Antibody mutations against mouse acyl-coenzyme A thioesterase 10

The target is the HotDog ACOT-type domain of mouse mitochondrial acyl-coenzyme A thioesterase 10: SYIEVLLPLGTDPELRDKYVTVQNTVRFGRILEDLDSLGVLVCYMHNHNHSTNMSLLSIVTVLVDKIDMCKHSLSPEQDIKFTGHVSWVGNTTMEVKMKMFQLHDDETYWPVLDATFVMVAQDSE

The starting antibody Fv, with heavy (H:) and light (L:) chains each numbered sequentially: VH: QVQLVQSGAEVKKPGSSVKVSCKASGGNFNNIIIHWVRQAPGQGLEWIGRIVIRKDLTNYNQKFKGRATITADKSTSTAYMELSSLRSEDTAVYYCARQENIIIELLSYWGQGTLVTVSS VL: QIQLTQSPSSLSASVGDRVTITCSASSSEWDMYWYQQKPGKAPKAWIYYETKLESGVPSRFSGSGSGTDYTLTISSLQPEDFATYYCQQNEGPLFTFGGGTKVEIK

Predicted starting complex, target first:
Amino acid sequence: SYIEVLLPLGTDPELRDKYVTVQNTVRFGRILEDLDSLGVLVCYMHNHNHSTNMSLLSIVTVLVDKIDMCKHSLSPEQDIKFTGHVSWVGNTTMEVKMKMFQLHDDETYWPVLDATFVMVAQDSE
Amino acid sequence: QVQLVQSGAEVKKPGSSVKVSCKASGGNFNNIIIHWVRQAPGQGLEWIGRIVIRKDLTNYNQKFKGRATITADKSTSTAYMELSSLRSEDTAVYYCARQENIIIELLSYWGQGTLVTVSS
Amino acid sequence: QIQLTQSPSSLSASVGDRVTITCSASSSEWDMYWYQQKPGKAPKAWIYYETKLESGVPSRFSGSGSGTDYTLTISSLQPEDFATYYCQQNEGPLFTFGGGTKVEIK
Repeated sequence: SYIEVLLPLGTDPELRDKYVTVQNTVRFGRILEDLDSLGVLVCYMHNHNHSTNMSLLSIVTVLVDKIDMCKHSLSPEQDIKFTGHVSWVGNTTMEVKMKMFQLHDDETYWPVLDATFVMVAQDSE
Repeated sequence: QVQLVQSGAEVKKPGSSVKVSCKASGGNFNNIIIHWVRQAPGQGLEWIGRIVIRKDLTNYNQKFKGRATITADKSTSTAYMELSSLRSEDTAVYYCARQENIIIELLSYWGQGTLVTVSS
Repeated sequence: QIQLTQSPSSLSASVGDRVTITCSASSSEWDMYWYQQKPGKAPKAWIYYETKLESGVPSRFSGSGSGTDYTLTISSLQPEDFATYYCQQNEGPLFTFGGGTKVEIK
């Protein structure tokens, strides 16, 4: 499944406080945490949509295969868009492709980051 | 229900101008983005430009910059595309299309098209 | 500016065949969109975000790809799939269409 998540940094000051340093820059560590959470969510939605067996599986990140940064630094005052989907499925593994965009003055979302995470679905007991 | 209704076919002489209208209904006109796309007979789709209605912000394919003008009239919920200094190769069907929203750069809704024929 | 190269420019196939259309982009950073157009009609939005089918699009259609190479696949061609397919990408506010692939039924 394909999932889209918006972070309205431009209009939500409480959200912005969680993401912005005292030097007015976006905390990249928070972005990495969001990517990990998004990867898990994408996998759960994929398994739900493709399986009649809805037992919860434990899903963990086993590999960050790739993170590609684009040229632009993150703005602390502009909305962020994340997208994610499962790009490949193995026996117990899934590859999740994720992108991050940021809204610019031309009223378009420009790419900032591409990420590929490898996730494992495992029977928790 | 989203609809885009375009003005009727036109026959023009080389060197003249044409102005095609696109009346939008369904939703808030101020919040939409209108694109213009043309298709010459037997040819592919060619993007001309767009307008972000809320900001009156336009962007053009470099090929048409200087000849194409995209405008909108909020009081009539109508977008316009004017192409000047017409040549025979400007003969095409001209479409207006509405972008899904600011987040998704998909042209989800299309007008019926307006045939513009440029002949002497 | 982004350039899109679609191939093939046309193809002929039989009902039931698997058909693959390719779109190569000059930039890998932007999302890919697809449209179907039948003769005499306006294009219809078909696939967005590379892989997601628009409402009403049959499940025999799929999109895939990443980086600069994208595909539209029809797993079992049906008579109603006879059309021209266009890929589209944007660079900021500037849109570009591929040259189109005409699918003809043998």

All structures and outcomes here are computed predictions, and nothing has been measured.

1. What does H:N31D, in CDR-H1, do to the starting design? It gives a better predicted binder, which becomes the running best. Neither Asn nor Asp keeps a contact with the target here. Elsewhere, H:Leu57 comes to rest against target Glu107 and H:Ile102 against target Tyr109, while H:Arg54 loses its salt bridge to Glu107. The benefit may be indirect, as the contacts offer no clear explanation.

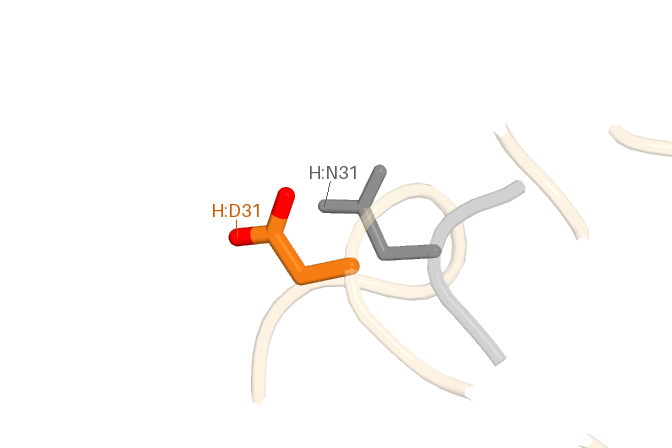
H:N31D has no target residue near enough to draw; close-ups show the old side chain in gray, the new one in orange and any target residues in blue. Dashes in these pictures mark polar contacts in a single prediction; the text goes by what most predictions agree on, which may be fewer bonds.

2. How does L:E29I, in CDR-L1, compare with the running best? It is expected to reduce affinity sharply and is dropped. L:Glu29 lies against target Cys70 and Pro111, but with Ile the antibody cannot be placed reliably on the target. Although those neighbors look suited to a hydrophobic residue, the position may need glutamate's reach or charge, or may not accept branching near the backbone.

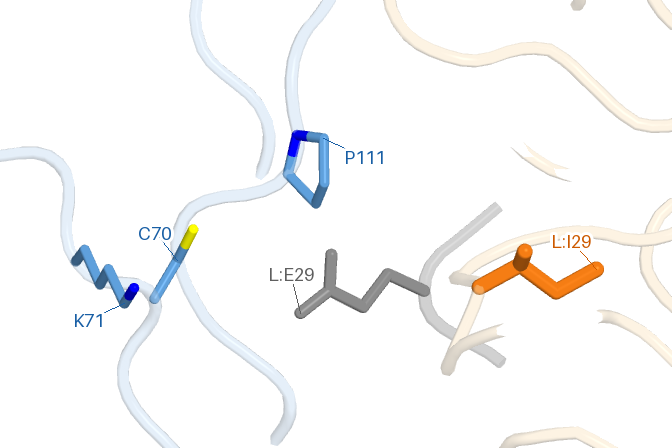
L:E29I is shown with target Cys70, Lys71 and Pro111.

3. What follows from H:R54Y + L:K52R + L:E54Q? This variant is a poorer predicted binder and is set aside. In CDR-H2, H:Tyr54 leans on and hydrogen-bonds to target Glu107, where Arg has no lasting contact. In CDR-L2, L:Arg52 meets target Tyr2 more fully than Lys does, and L:Gln54, like Glu, stays out of the interface. Further contacts form, but others disappear, including H:Ile102 with target Tyr109 and L:Glu91 with target Trp110. This mixed exchange does not explain the decline.

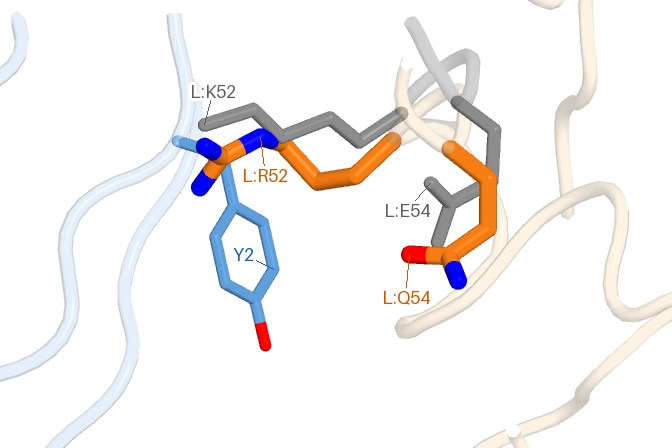
L:K52R and L:E54Q appear with target Tyr2.

4. What about H:R54Y + H:I103A + L:D31L + L:K52R? The set is expected to enhance affinity, and all four mutations join the running best. H:Tyr54 and L:Arg52 repeat their contacts from variant 3. In CDR-H3, H:Ala103 retains isoleucine's contact with target Leu6 and backbone hydrogen bond to Lys81, but exchanges target Glu4 for Tyr109. In CDR-L1, L:Leu31 replaces a salt bridge to target Lys99 with packing against Lys99 and Phe101. A smaller CDR-H3 side chain and a nonpolar partner for the phenyl ring may improve the fit, though neither change is isolated.

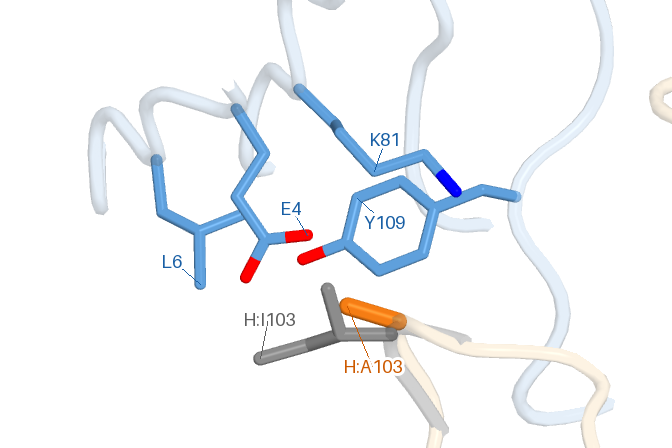
H:I103A is drawn among target Glu4, Leu6, Lys81 and Tyr109.

5. Does shortening a CDR-L2 side chain with L:E50D matter? It is predicted to be harmless but brings no clear gain, so the running best stands. Glu grazes target Tyr2, His85 and Lys99, and Asp grazes only the last two. L:Thr51 gains contact with target His85 as H:Ile102 loses target Tyr109. Swapping one loosely engaged acid for another plausibly changes little.

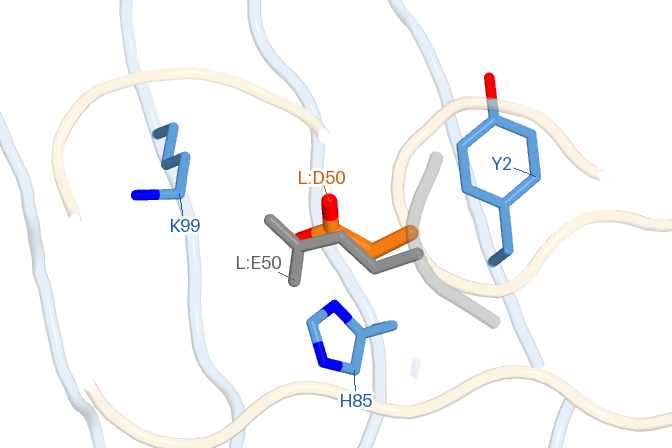
L:E50D is shown beside target Tyr2, His85 and Lys99.

6. How does H:I32Q + L:E50D + L:E54Q fare? It is expected to be a stronger binder and becomes the running best. This time L:Asp50 turns glutamate's marginal contacts into a salt bridge with target Lys99. The other two positions, in CDR-H1 and CDR-L2, hold no contact before or after. H:Glu105 also trades a salt bridge with target Lys81 for a hydrogen bond to the backbone of target Tyr109. The new charge pair may contribute, but L:E50D alone is neutral, so the credit belongs to the combination.

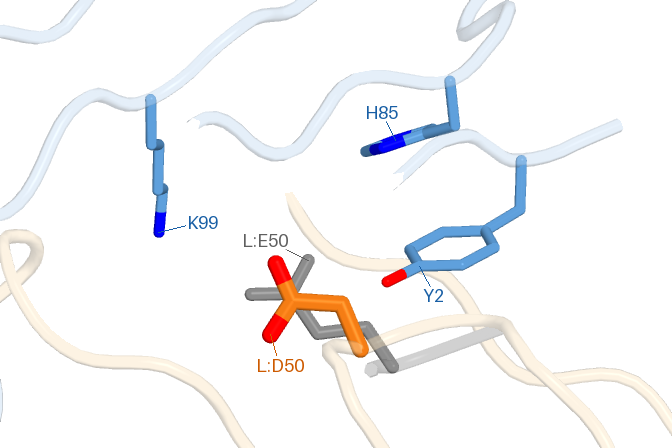
L:E50D is seen in this variant with target Tyr2, His85 and Lys99.

7. What is the effect of H:Y54R + L:L31N + L:F95Y? Predicted affinity is about unchanged, and the mutations are not kept. H:Arg54 forms a salt bridge with target Glu107 in place of tyrosine's hydrogen bond and packing. L:Asn31 gives up leucine's contact with target Phe101 and hydrogen-bonds to target Lys99. In CDR-L3, neither L:Phe95 nor its replacement engages the target. The new polar interactions seem roughly to repay what is lost.

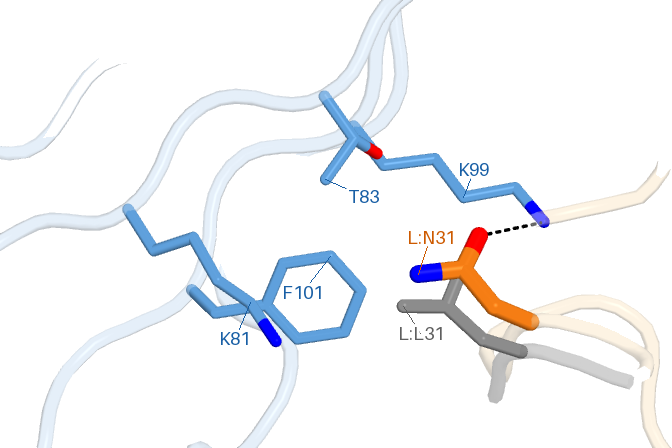
L:L31N appears with target Lys81, Thr83, Lys99 and Phe101.

8. What happens when L:D50Q exchanges an acid for an amide? The mutation is predicted to be harmful, so Asp stays. The salt bridge to target Lys99 disappears, and Gln only brushes that lysine and His85. L:Pro93 also loses target Asp106, while hydrogen bonds appear elsewhere. Since Glu and Asp perform alike in variant 5, the missing negative charge is a likelier cause than the added length.

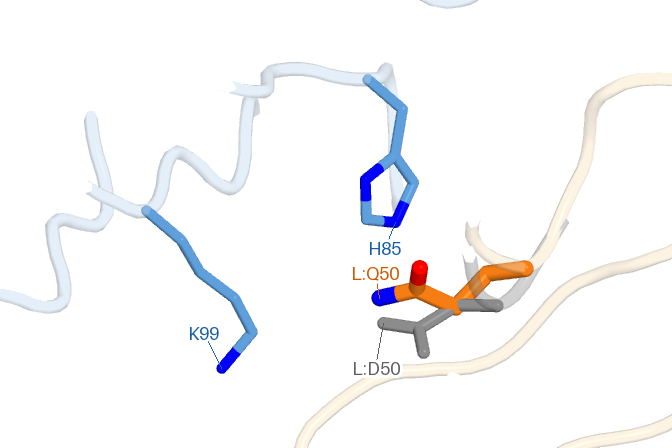
L:D50Q is drawn next to target His85 and Lys99.

9. Where does H:Y54R + H:A103P + H:S108A + L:W30G lead? It yields a much poorer predicted binder and is discarded. H:Pro103 loses alanine's contacts with target Leu6, Lys81 and Tyr109 and merely skims Glu4. In CDR-L1, L:Gly30 gives up tryptophan's backbone hydrogen bond to target Lys99 and its packing against Trp110 and Pro111. H:Arg54 again pairs with target Glu107, H:Ala108 is as uninvolved as Ser, and the antibody shifts on the target. Proline restricts the backbone and lacks an amide hydrogen, so it could disturb CDR-H3, but the causes are not separated here.

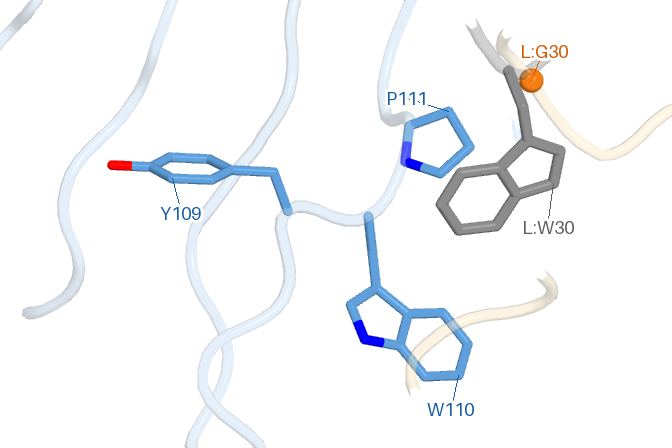
L:W30G is shown with target Tyr109, Trp110 and Pro111.

10. And how does H:I53T + H:Y54R + L:W30G compare? It is a similar predicted binder, leaving the running best in place. L:Gly30 loses the packing against target Trp110 and Pro111 but now preserves the backbone hydrogen bond to Lys99. H:Arg54 bridges to target Glu107, and H:Thr53, like Ile, makes no stable contact. New hydrogen bonds from L:Ser66 to target Lys97 and from L:Tyr70 to target Lys99 may compensate. With H:Y54R and L:W30G tolerated here, suspicion in variant 9 falls more on H:A103P.

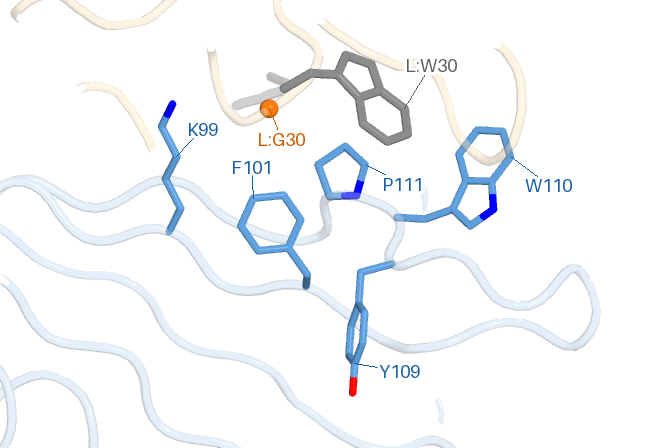
L:W30G appears among target Lys99, Phe101, Tyr109, Trp110 and Pro111.

11. What does H:Y54R + H:E105P + L:W30N + L:N90H do? It is expected to reduce affinity and is not carried forward. In CDR-H3, H:Pro105 lacks glutamate's hydrogen bond to the backbone of target Tyr109. L:Asn30 still meets target Pro111 but loses Trp110 and Lys99. H:Arg54 does not hold target Glu107 as Tyr does, and L:His90, in CDR-L3, adds only a faint contact with target Tyr109. Any of these losses could contribute.

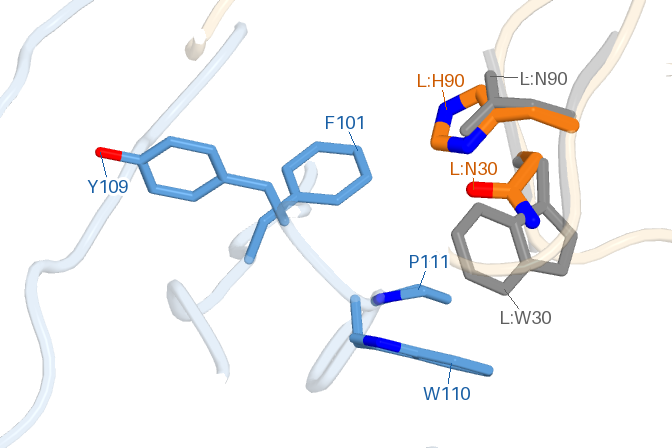
L:W30N and L:N90H are drawn with target Phe101, Tyr109, Trp110 and Pro111.

12. What comes of H:E105L + L:L31D + L:T51L? The variant is expected to be a far weaker binder and is rejected. The side chain of H:Leu105 cannot hydrogen-bond to target Tyr109 and only just reaches Lys81. L:Asp31 exchanges packing against target Phe101 for a salt bridge with Lys99. In CDR-L2, L:Leu51 meets target Tyr2 whereas Thr meets His85, and L:Tyr49 loses its hydrogen bond to target Glu4. An added salt bridge apparently cannot offset this much disruption, though no single mutation can be blamed.

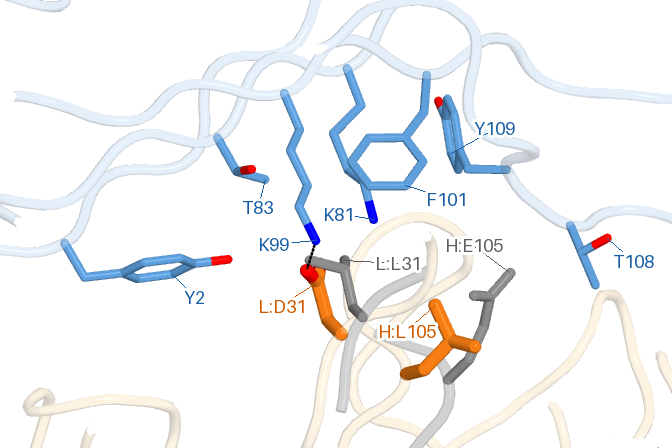
L:L31D and H:E105L are shown with target residues including Lys81, Lys99, Phe101 and Tyr109.

13. How does the design respond to H:E105W + L:S28Y + L:Y49M + L:G92L? The combination is predicted to be very harmful and is dropped. In the running best, H:Glu105 hydrogen-bonds to target Tyr109, while L:Tyr49 lies across target Tyr2, Glu4 and Thr83 and hydrogen-bonds to Glu4. L:Ser28 sits at the edge of target Lys99 and Asp114, and L:Gly92 at the edge of target Asp106, Thr108 and Trp110. The variant's placement is too uncertain to assign new contacts. Lost hydrogen bonds and added bulk are both plausible causes.

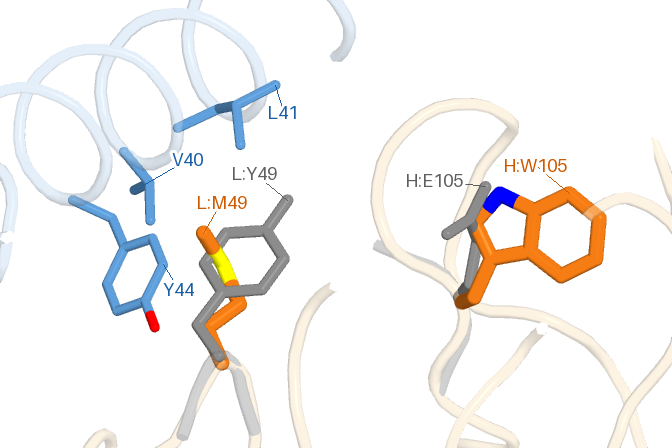
L:Y49M and H:E105W appear with target Val40, Leu41 and Tyr44, with the old binder overlaid on the new pose.

14. What does H:I102P, in CDR-H3, change? It makes a poorer predicted binder, so Ile remains. Ile rests against target Tyr109, whereas Pro makes only glancing contact with Leu103, Glu107 and Tyr109. H:Glu105 also leaves the target Tyr109 backbone for a salt bridge with Lys81. The H:Ile102 contact also vanishes in neutral variants, so altered loop shape may matter more than lost packing alone.

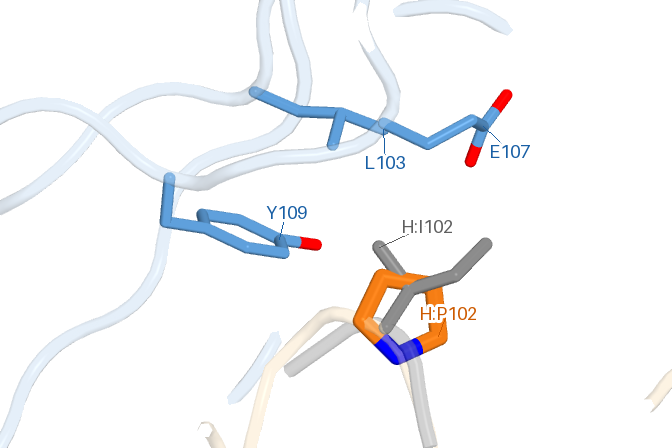
H:I102P is drawn beside target Leu103, Glu107 and Tyr109.

The best design overall is variant 6, a far better predicted binder than the start, with a moderately confident modelled interface. It carries H:N31D + H:I32Q + H:R54Y + H:I103A + L:D31L + L:E50D + L:K52R + L:E54Q.

Its sequence is: VH: QVQLVQSGAEVKKPGSSVKVSCKASGGNFNDQIIHWVRQAPGQGLEWIGRIVIYKDLTNYNQKFKGRATITADKSTSTAYMELSSLRSEDTAVYYCARQENIAIELLSYWGQGTLVTVSS VL: QIQLTQSPSSLSASVGDRVTITCSASSSEWLMYWYQQKPGKAPKAWIYYDTRLQSGVPSRFSGSGSGTDYTLTISSLQPEDFATYYCQQNEGPLFTFGGGTKVEIK

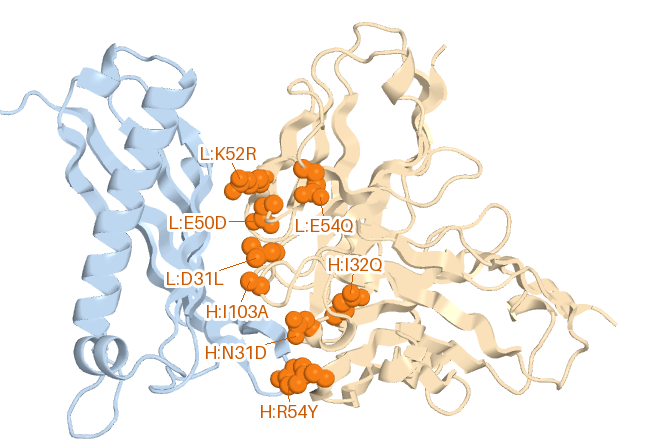
The whole final complex shows the target in pale blue, the binder in pale orange and the side chains that differ from the start as orange spheres.

On the heavy chain, the predictions favor a CDR-H3 gathered around target Tyr109: hydrophobic H:Ile102, small H:Ala103 with its backbone bonded to target Lys81, and H:Glu105 as a hydrogen-bond acceptor. Support for the last two comes only from combined mutations. CDR-H2 meets the acidic target stretch from Asp105 to Glu107 with basic H:Arg50 and H:Lys55, nonpolar H:Val52 and H:Leu57, and a hydrogen-bond donor at H:54, where Tyr or Arg can serve.

On the light chain, they favor L:Glu29 beside target Cys70 and Pro111, and an acid at L:50 facing target Lys99, both supported by single mutations. L:Tyr49, L:Thr51 and L:Arg52 cover the target strands around Tyr2, Glu4 and His85. L:Leu31 suits target Phe101 and L:Trp30 suits target Trp110 and Pro111, although Asn and Gly, respectively, are tolerated in variants where they hydrogen-bond to Lys99.

The predictions disfavor Ile at L:29, neutral Gln at L:50 and Pro at H:102. With less certainty about the individual causes, they also argue against proline at H:103, nonpolar replacements for H:Glu105, and combinations that remove the hydrogen bond of L:Tyr49 or add bulk at L:Ser28 and L:Gly92.